A minibinder against a Gfo/Idh/MocA family protein

The surface that the binder covered was built mostly from helices, with a few loops alongside, and it mixed aromatic and aliphatic side chains with charged ones. It belonged to a Gfo/Idh/MocA family protein from Lachnospiraceae, and the sequence used may be one domain of that protein. Nothing here was measured: every structure and every effect on binding was a computational prediction.

Target sequence: MEAFAYQHSPYLTAIREEIEQGVIGDIRYMESAYITSDYNKENIRMRKETLGGCTYDLGVYNTSLILRILGEEPESVSAIAEFSEEKVDTLTSVILKYKDGKKAAFSCGMTLATDLDRHIDRFEIQGTKGSIKGTGFEFNGDGELSYTITRFDGNEEVKKVTVPQNYRLEVEQLGRCVAGEEVPAVTKEFSLANARMIDQILKEIVYRRK

Starting binder, 72 residues: QSLAELLREAAEIGDNAFVVVLRMLFNFAGVNENILFQLEQIAMDFQASDDPDERESGRVLAEILEDYEANN

The two are predicted to dock like this:
Amino acid sequence: MEAFAYQHSPYLTAIREEIEQGVIGDIRYMESAYITSDYNKENIRMRKETLGGCTYDLGVYNTSLILRILGEEPESVSAIAEFSEEKVDTLTSVILKYKDGKKAAFSCGMTLATDLDRHIDRFEIQGTKGSIKGTGFEFNGDGELSYTITRFDGNEEVKKVTVPQNYRLEVEQLGRCVAGEEVPAVTKEFSLANARMIDQILKEIVYRRK
Amino acid sequence: QSLAELLREAAEIGDNAFVVVLRMLFNFAGVNENILFQLEQIAMDFQASDDPDERESGRVLAEILEDYEANN
Repeated sequence: MEAFAYQHSPYLTAIREEIEQGVIGDIRYMESAYITSDYNKENIRMRKETLGGCTYDLGVYNTSLILRILGEEPESVSAIAEFSEEKVDTLTSVILKYKDGKKAAFSCGMTLATDLDRHIDRFEIQGTKGSIKGTGFEFNGDGELSYTITRFDGNEEVKKVTVPQNYRLEVEQLGRCVAGEEVPAVTKEFSLANARMIDQILKEIVYRRK
Repeated sequence: QSLAELLREAAEIGDNAFVVVLRMLFNFAGVNENILFQLEQIAMDFQASDDPDERESGRVLAEILEDYEANN
């Protein structure tokens, strides 16, 4: 959960550890995509009254991933979007610029044709000594997730991480985090930073709340 | 208590940030009966606030809770 329901994914934690050990050197660029095709007009995620659209519903996964990996908010945001007749965004593309010159980019979409799995999620992280690529970064999937490290010396390595069947916490653990009895791994500060990123994107694409 | 504080801080950032926090809660964490009760209390408390922006946040939260209950 953001601040409440789950820790940061062990998948993303493993990737952070690779980066902290210097496996790909310094990060220079990161991108991701989260695209799905299974929404209809009556879905809460497609309705303007509930502030639907792909940035609110899907882009939050992209920004969470990028924030988790880069550990900082961007200096500035550029974004463009396509809107439905319901005035929610259905395909949004974002560029994030950072003070030290590194960049991130992502796209999210919710009414596009994709494969039979009803979504595409992927990311890549480009560093001065190599790259990391993977998929499945935001869903509560069970089983093994993998990422691939490609080093500039030509070595390529596939790593596997076992992810618990549900990121969602049991009712008791969630209650302890809300009550302040357990410190969640996802902090309030992370949640608010993520919300600021989304707010900037929505302003950039001129999302009309009403 | 900490949930209300989070939501209040998000609302101070902006209406979009408030909604983002709620979407993240429902999309990532799921919401049990205890959390739903707390959110309903927060919606009522916010709607009774002297701050018109906080009252609006409470109305938005109430609408989201009604939609969630209708679909779950």

Each variant was made from the running best and compared with it, and all substitutions were in the binder. The starting design, which served as the first running best, could not be placed on the target with confidence.

Variant 1. With L3→Y in helix 1 and A17→R in helix 2, the predicted hold of the binder on the target loosened. Both substitutions added bulk, one as an aromatic ring and the other as a long, positively charged side chain. Neither the starting design nor the variant had a reliable placement, so contacts could not explain the loss or apportion it. The pair was dropped.

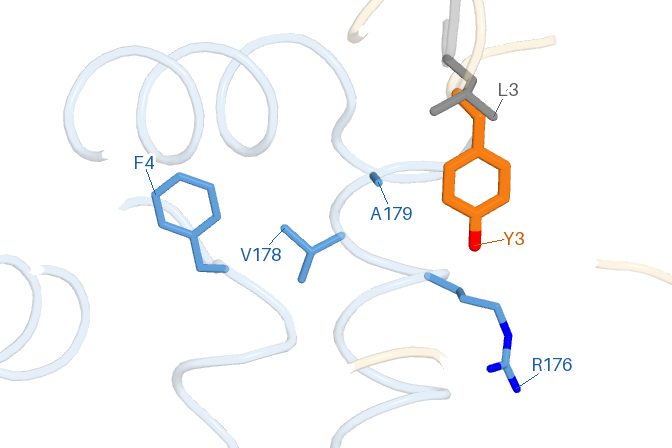
L3→Y near target F4, R176, V178 and A179, with the old side chain in gray, the new one in orange and target residues in blue. These views use one predicted model apiece and draw its polar contacts as dashes; a bond that most other predictions lack is treated as absent in the text.

Variant 2. After N16→E and F28→Y, both in helix 2, the modelled interface was plausibly less stable. Glutamate replaced a neutral amide with a negative charge, and tyrosine added a hydroxyl to a nonpolar ring. Either group can be costly to bury without a partner, but the binder's position remained too uncertain to tell whether that happened. Neither substitution was kept.

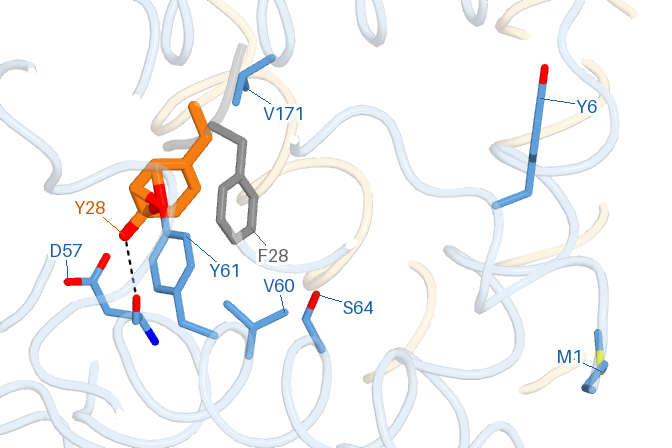
F28→Y with target Y6, D57, V60, Y61 and S64.

Variant 3. The model said that E5→D, in helix 1, left the interface about as it was. Aspartate kept the negative charge on a side chain one carbon shorter. The original glutamate had no dependable placement, and the aspartate made no consistent contact with the target. The starting design remained the running best.

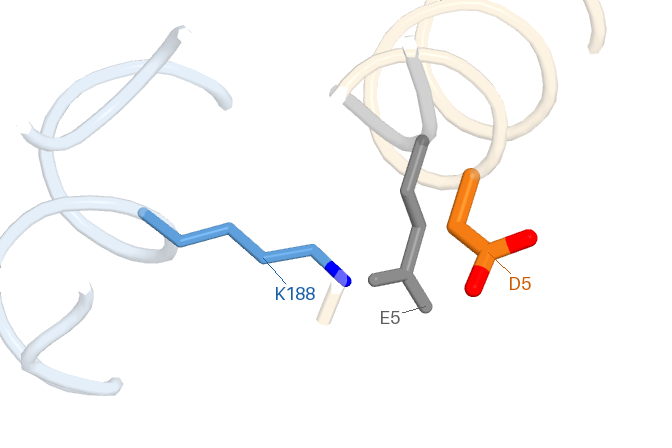
E5→D with target K188.

Variant 4. With A10→M and I13→Q in helix 1, the predicted interaction was essentially undisturbed. A small side chain became long and flexible, while a branched hydrophobic one became polar. The binder was still not confidently located, so the tie said little about what either position would need in a formed interface. Both were set aside.

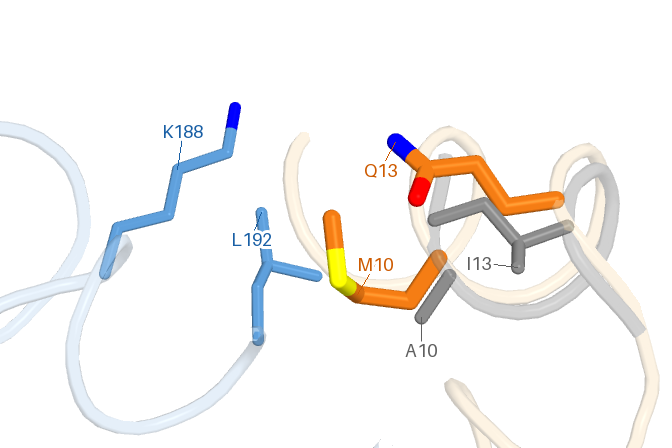
I13→Q and A10→M with target K188 and L192, the old binder laid onto the new pose.

Variant 5. For L3→V in helix 1 together with L25→E in helix 2, the computed verdict on binding was steady. One leucine shrank and the other gave way to an acid, reducing the binder's hydrophobic surface. With no trustworthy pose before or after, no contact could be called lost or gained. The running best stayed as it was.

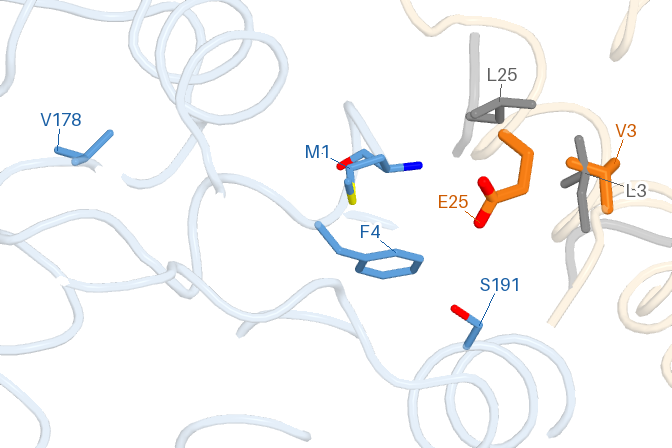
L25→E and L3→V with target M1, F4, V178 and S191.

Variant 6. With I13→G in helix 1 and N16→E in helix 2, the binder's predicted hold slackened. Glycine removed a side chain and tends to destabilize helices, though no reliable contacts were available to explain the result. This was the second loss involving N16→E, which cast suspicion on the glutamate, but each time it had a companion that could have been responsible. The variant was discarded.

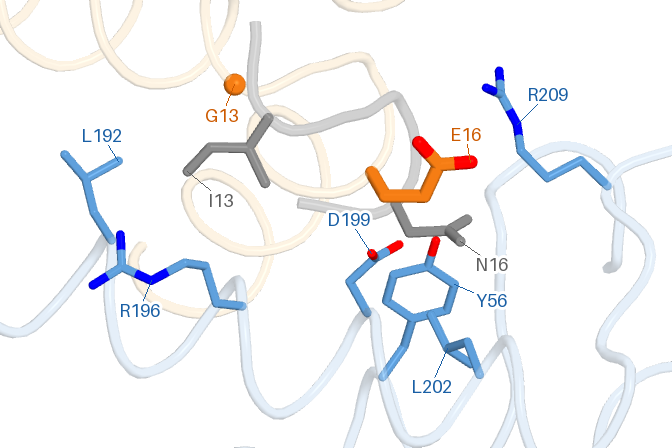
N16→E and I13→G with target Y56, L192, R196, D199 and L202.

Variant 7. After A17→K and R23→F in helix 2, the computed interface was plausibly less stable. The helix gained a positive charge at one position and traded one for an aromatic ring at another. The pose again stayed unresolved. As in variant 1, a long basic residue at binder position 17 accompanied a loss, although the removal of the arginine could equally have mattered here. Neither was carried forward.

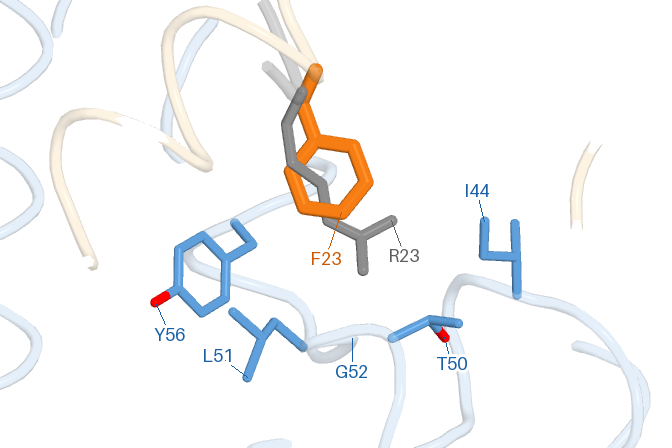
R23→F with target I44, T50, L51 and Y56.

Variant 8. According to the model, R23→E and A29→E in helix 2 left the strength of the interface roughly unchanged. Unlike the starting design, this variant had contacts that could be read. Binder E29 lay against target A3, F4 and A5 and hydrogen-bonded to the backbone of the latter two. Binder E23 rested on target Y56, but it also brought its negative charge close to target D57. That repulsion may have offset the favorable contacts, and the pair was not adopted.

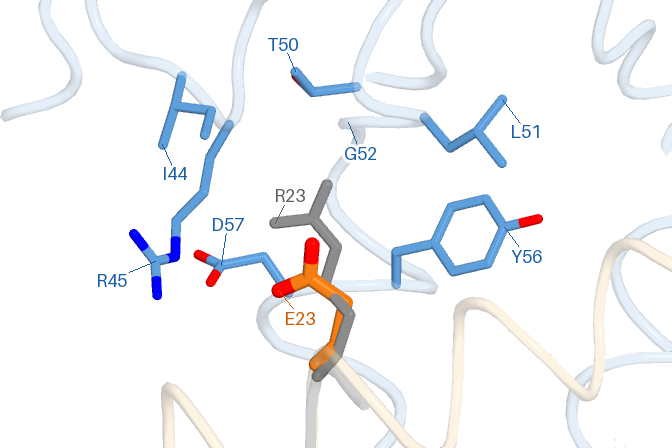
R23→E with target R45, L51, Y56 and D57.

Variant 9. Under E9→D in helix 1 and D67→Q in helix 4, the modelled interaction was neither reinforced nor undermined. The original residues had no assignable contacts. Binder D9 formed a salt bridge with target K188 and leaned on target L192, while binder Q67 only grazed target T50. An acid was a chemically reasonable partner for that lysine, yet the contacts did not explain why no gain followed. The starting design was retained.

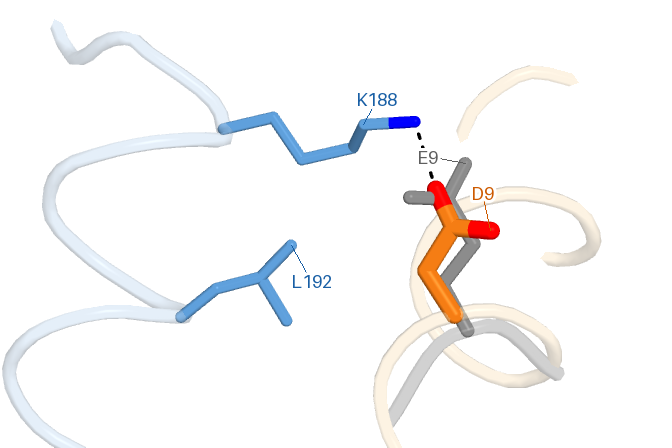
E9→D with target K188 and L192.

Variant 10. For L3→Y alone, the predicted verdict on binding was steady. Neither the leucine nor the tyrosine in helix 1 could be positioned reliably against the target, and the substitution was not kept. It did help to interpret variant 1: since the tyrosine was roughly neutral by itself, that loss probably came from A17→R, alone or in combination with it.

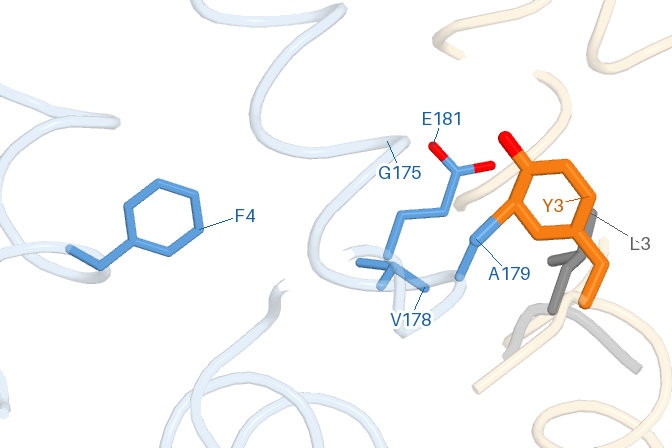
L3→Y with target F4, V178, A179 and E181.

Variant 11. With E9→K in helix 1 and N27→K in helix 2, the binder's predicted hold was about the same. Where the starting design had offered no definite contacts, binder K9 touched target L192 but sat near the like charge of target K188. Binder K27 lay against target D57 and Y61, forming a salt bridge with D57 and a hydrogen bond to its backbone, yet it also approached the positive target R45. Attraction and repulsion may have roughly cancelled. Both lysines were left behind.

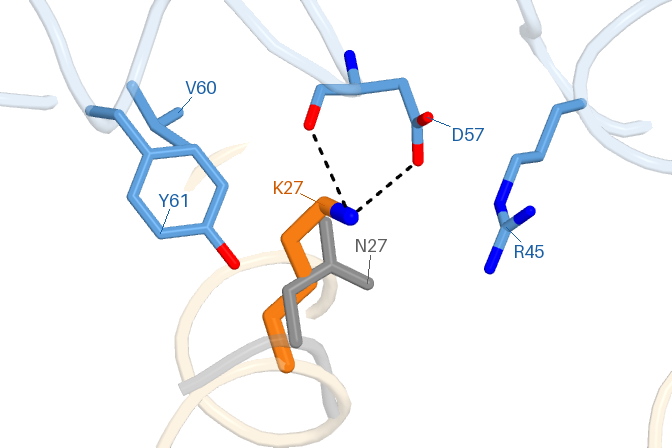
N27→K with target R45, D57, V60 and Y61.

Variant 12. After V20→A in helix 2 and N32→D in a loop, the predicted interface was plausibly far more stable. The binder went from an uncertain placement to one in which its A20 nestled against target Y56, A195 and I198, while its D32 just brushed target R176. Alanine is smaller than valine and better suited to a helix, so it may have let helix 2 settle closer to this hydrophobic patch. The contacts made that the more appealing explanation, but neither substitution was tested alone. Both were kept in the new running best.

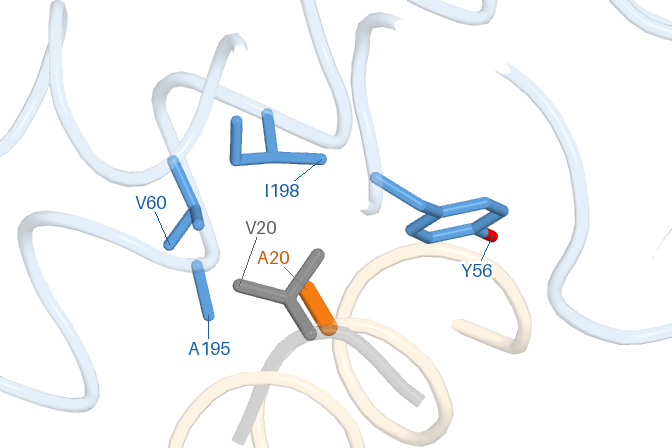
V20→A with target Y56, V60, A195 and I198.

Variant 13. The model said that A10→L, in helix 1, greatly weakened the interface. Binder A10 had made only glancing contact with target L192, and with leucine there the binder no longer had a dependable pose. A larger side chain may have crowded the target or disturbed the binder's own helix packing. Methionine at this position had accompanied a tie in variant 4, but that background had no settled pose to lose. Variant 12 remained the running best.

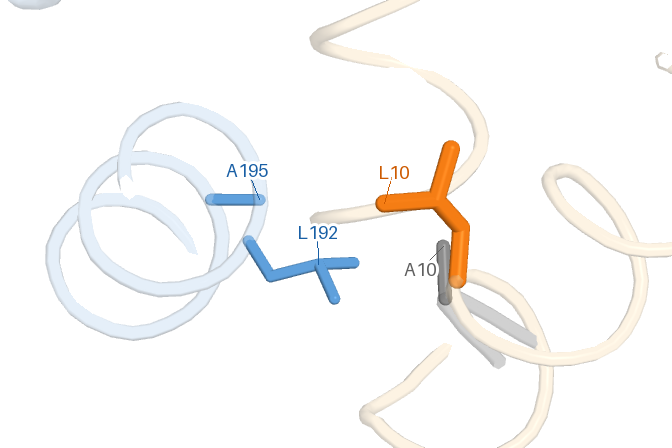
A10→L with target L192 and A195.

Variant 14. Due to N27→L in helix 2, the predicted interaction was reinforced. Binder N27 had hydrogen-bonded to the backbone of target D57 and rested on target Y61. Leucine gave up that bond, packed against both residues, and used its own backbone to hydrogen-bond with target N140. The pose also shifted: binder L6, D15 and F28 gained contact with target S191, R209 and Y6, respectively, while binder R23 lost its packing against target D57 and binder I35 left target A179. A nonpolar side chain plausibly suited the tyrosine ring while avoiding the charge conflict seen with lysine, though the shift may have supplied part of the gain. This became the running best.

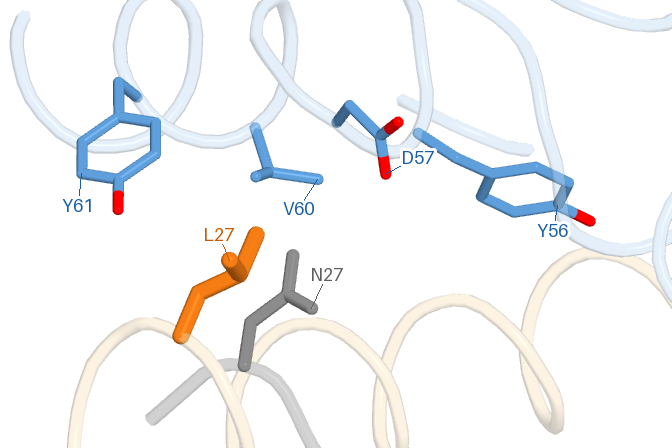
N27→L with target Y56, D57, V60 and Y61.

Variant 15. For S2→P in helix 1 with D15→L in helix 2, the computed verdict on binding was improved. Binder S2 had skimmed target E2, A3 and F4, whereas proline lightly touched target M1. Binder D15 had lain against target R209, whereas leucine just reached target Y56. Elsewhere, binder M24 gained contact with target S191 as binder L6 lost it. Proline is often well tolerated at the start of a helix and leucine favors helices more than aspartate does, but such faint contacts did not explain the gain or show which substitution produced it. Both were carried forward.

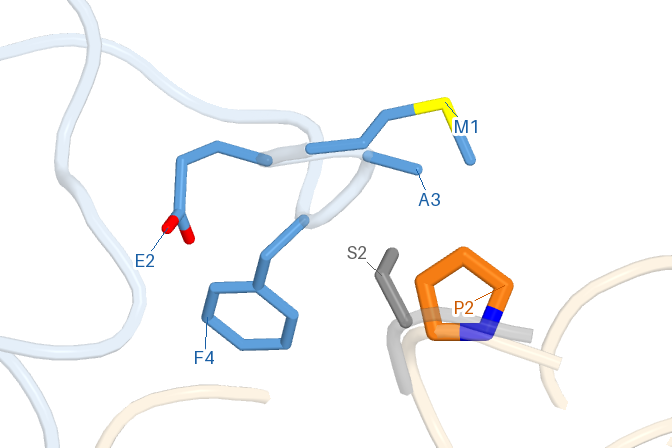
S2→P with target M1, E2, A3 and F4.

Variant 15 was the best design overall, combining S2→P, D15→L, V20→A, N27→L and N32→D. It was predicted to bind far better than the starting design, and its interface was modelled with confidence.

Final binder: QPLAELLREAAEIGLNAFVAVLRMLFLFAGVDENILFQLEQIAMDFQASDDPDERESGRVLAEILEDYEANN

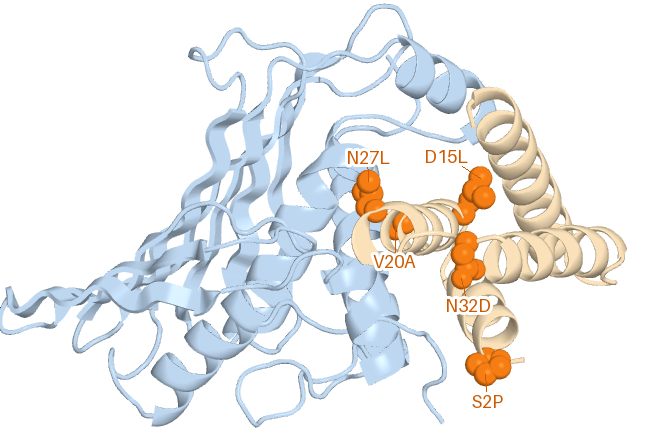
The whole final complex, with the target in pale blue, the binder in pale orange and the side chains that differ from the start as orange spheres.

The predictions favored a binder whose helix 2 carried most of the interface, with small side chains facing target A195: binder A17 touched it, and binder A20 met both it and target I198. Larger hydrophobic residues surrounded them. Binder V19 covered target L51 and Y56, binder M24 met target S191, N194 and A195, and binder L27 lay on target D57 and Y61. Binder F28 set its ring among target Y6, V60, Y61, S64 and F139, while binder L3, L6 and L25 gathered around target F4. Of these, only the leucine at position 27 was shown to give a predicted gain on its own.

The polar contacts in the final model called for complementary partners. Binder E5 and E9 formed salt bridges with target K188, binder R23 formed one with target D57, and the neutral binder N16 hydrogen-bonded to target D199. The clearest thing to avoid was leucine's bulk at binder position 10. More tentatively, because the evidence came from paired substitutions, the predictions argued against long basic residues at position 17 and glutamate at position 16. Like charges facing target K188, D57 or R45 appeared only in variants that brought no predicted gain.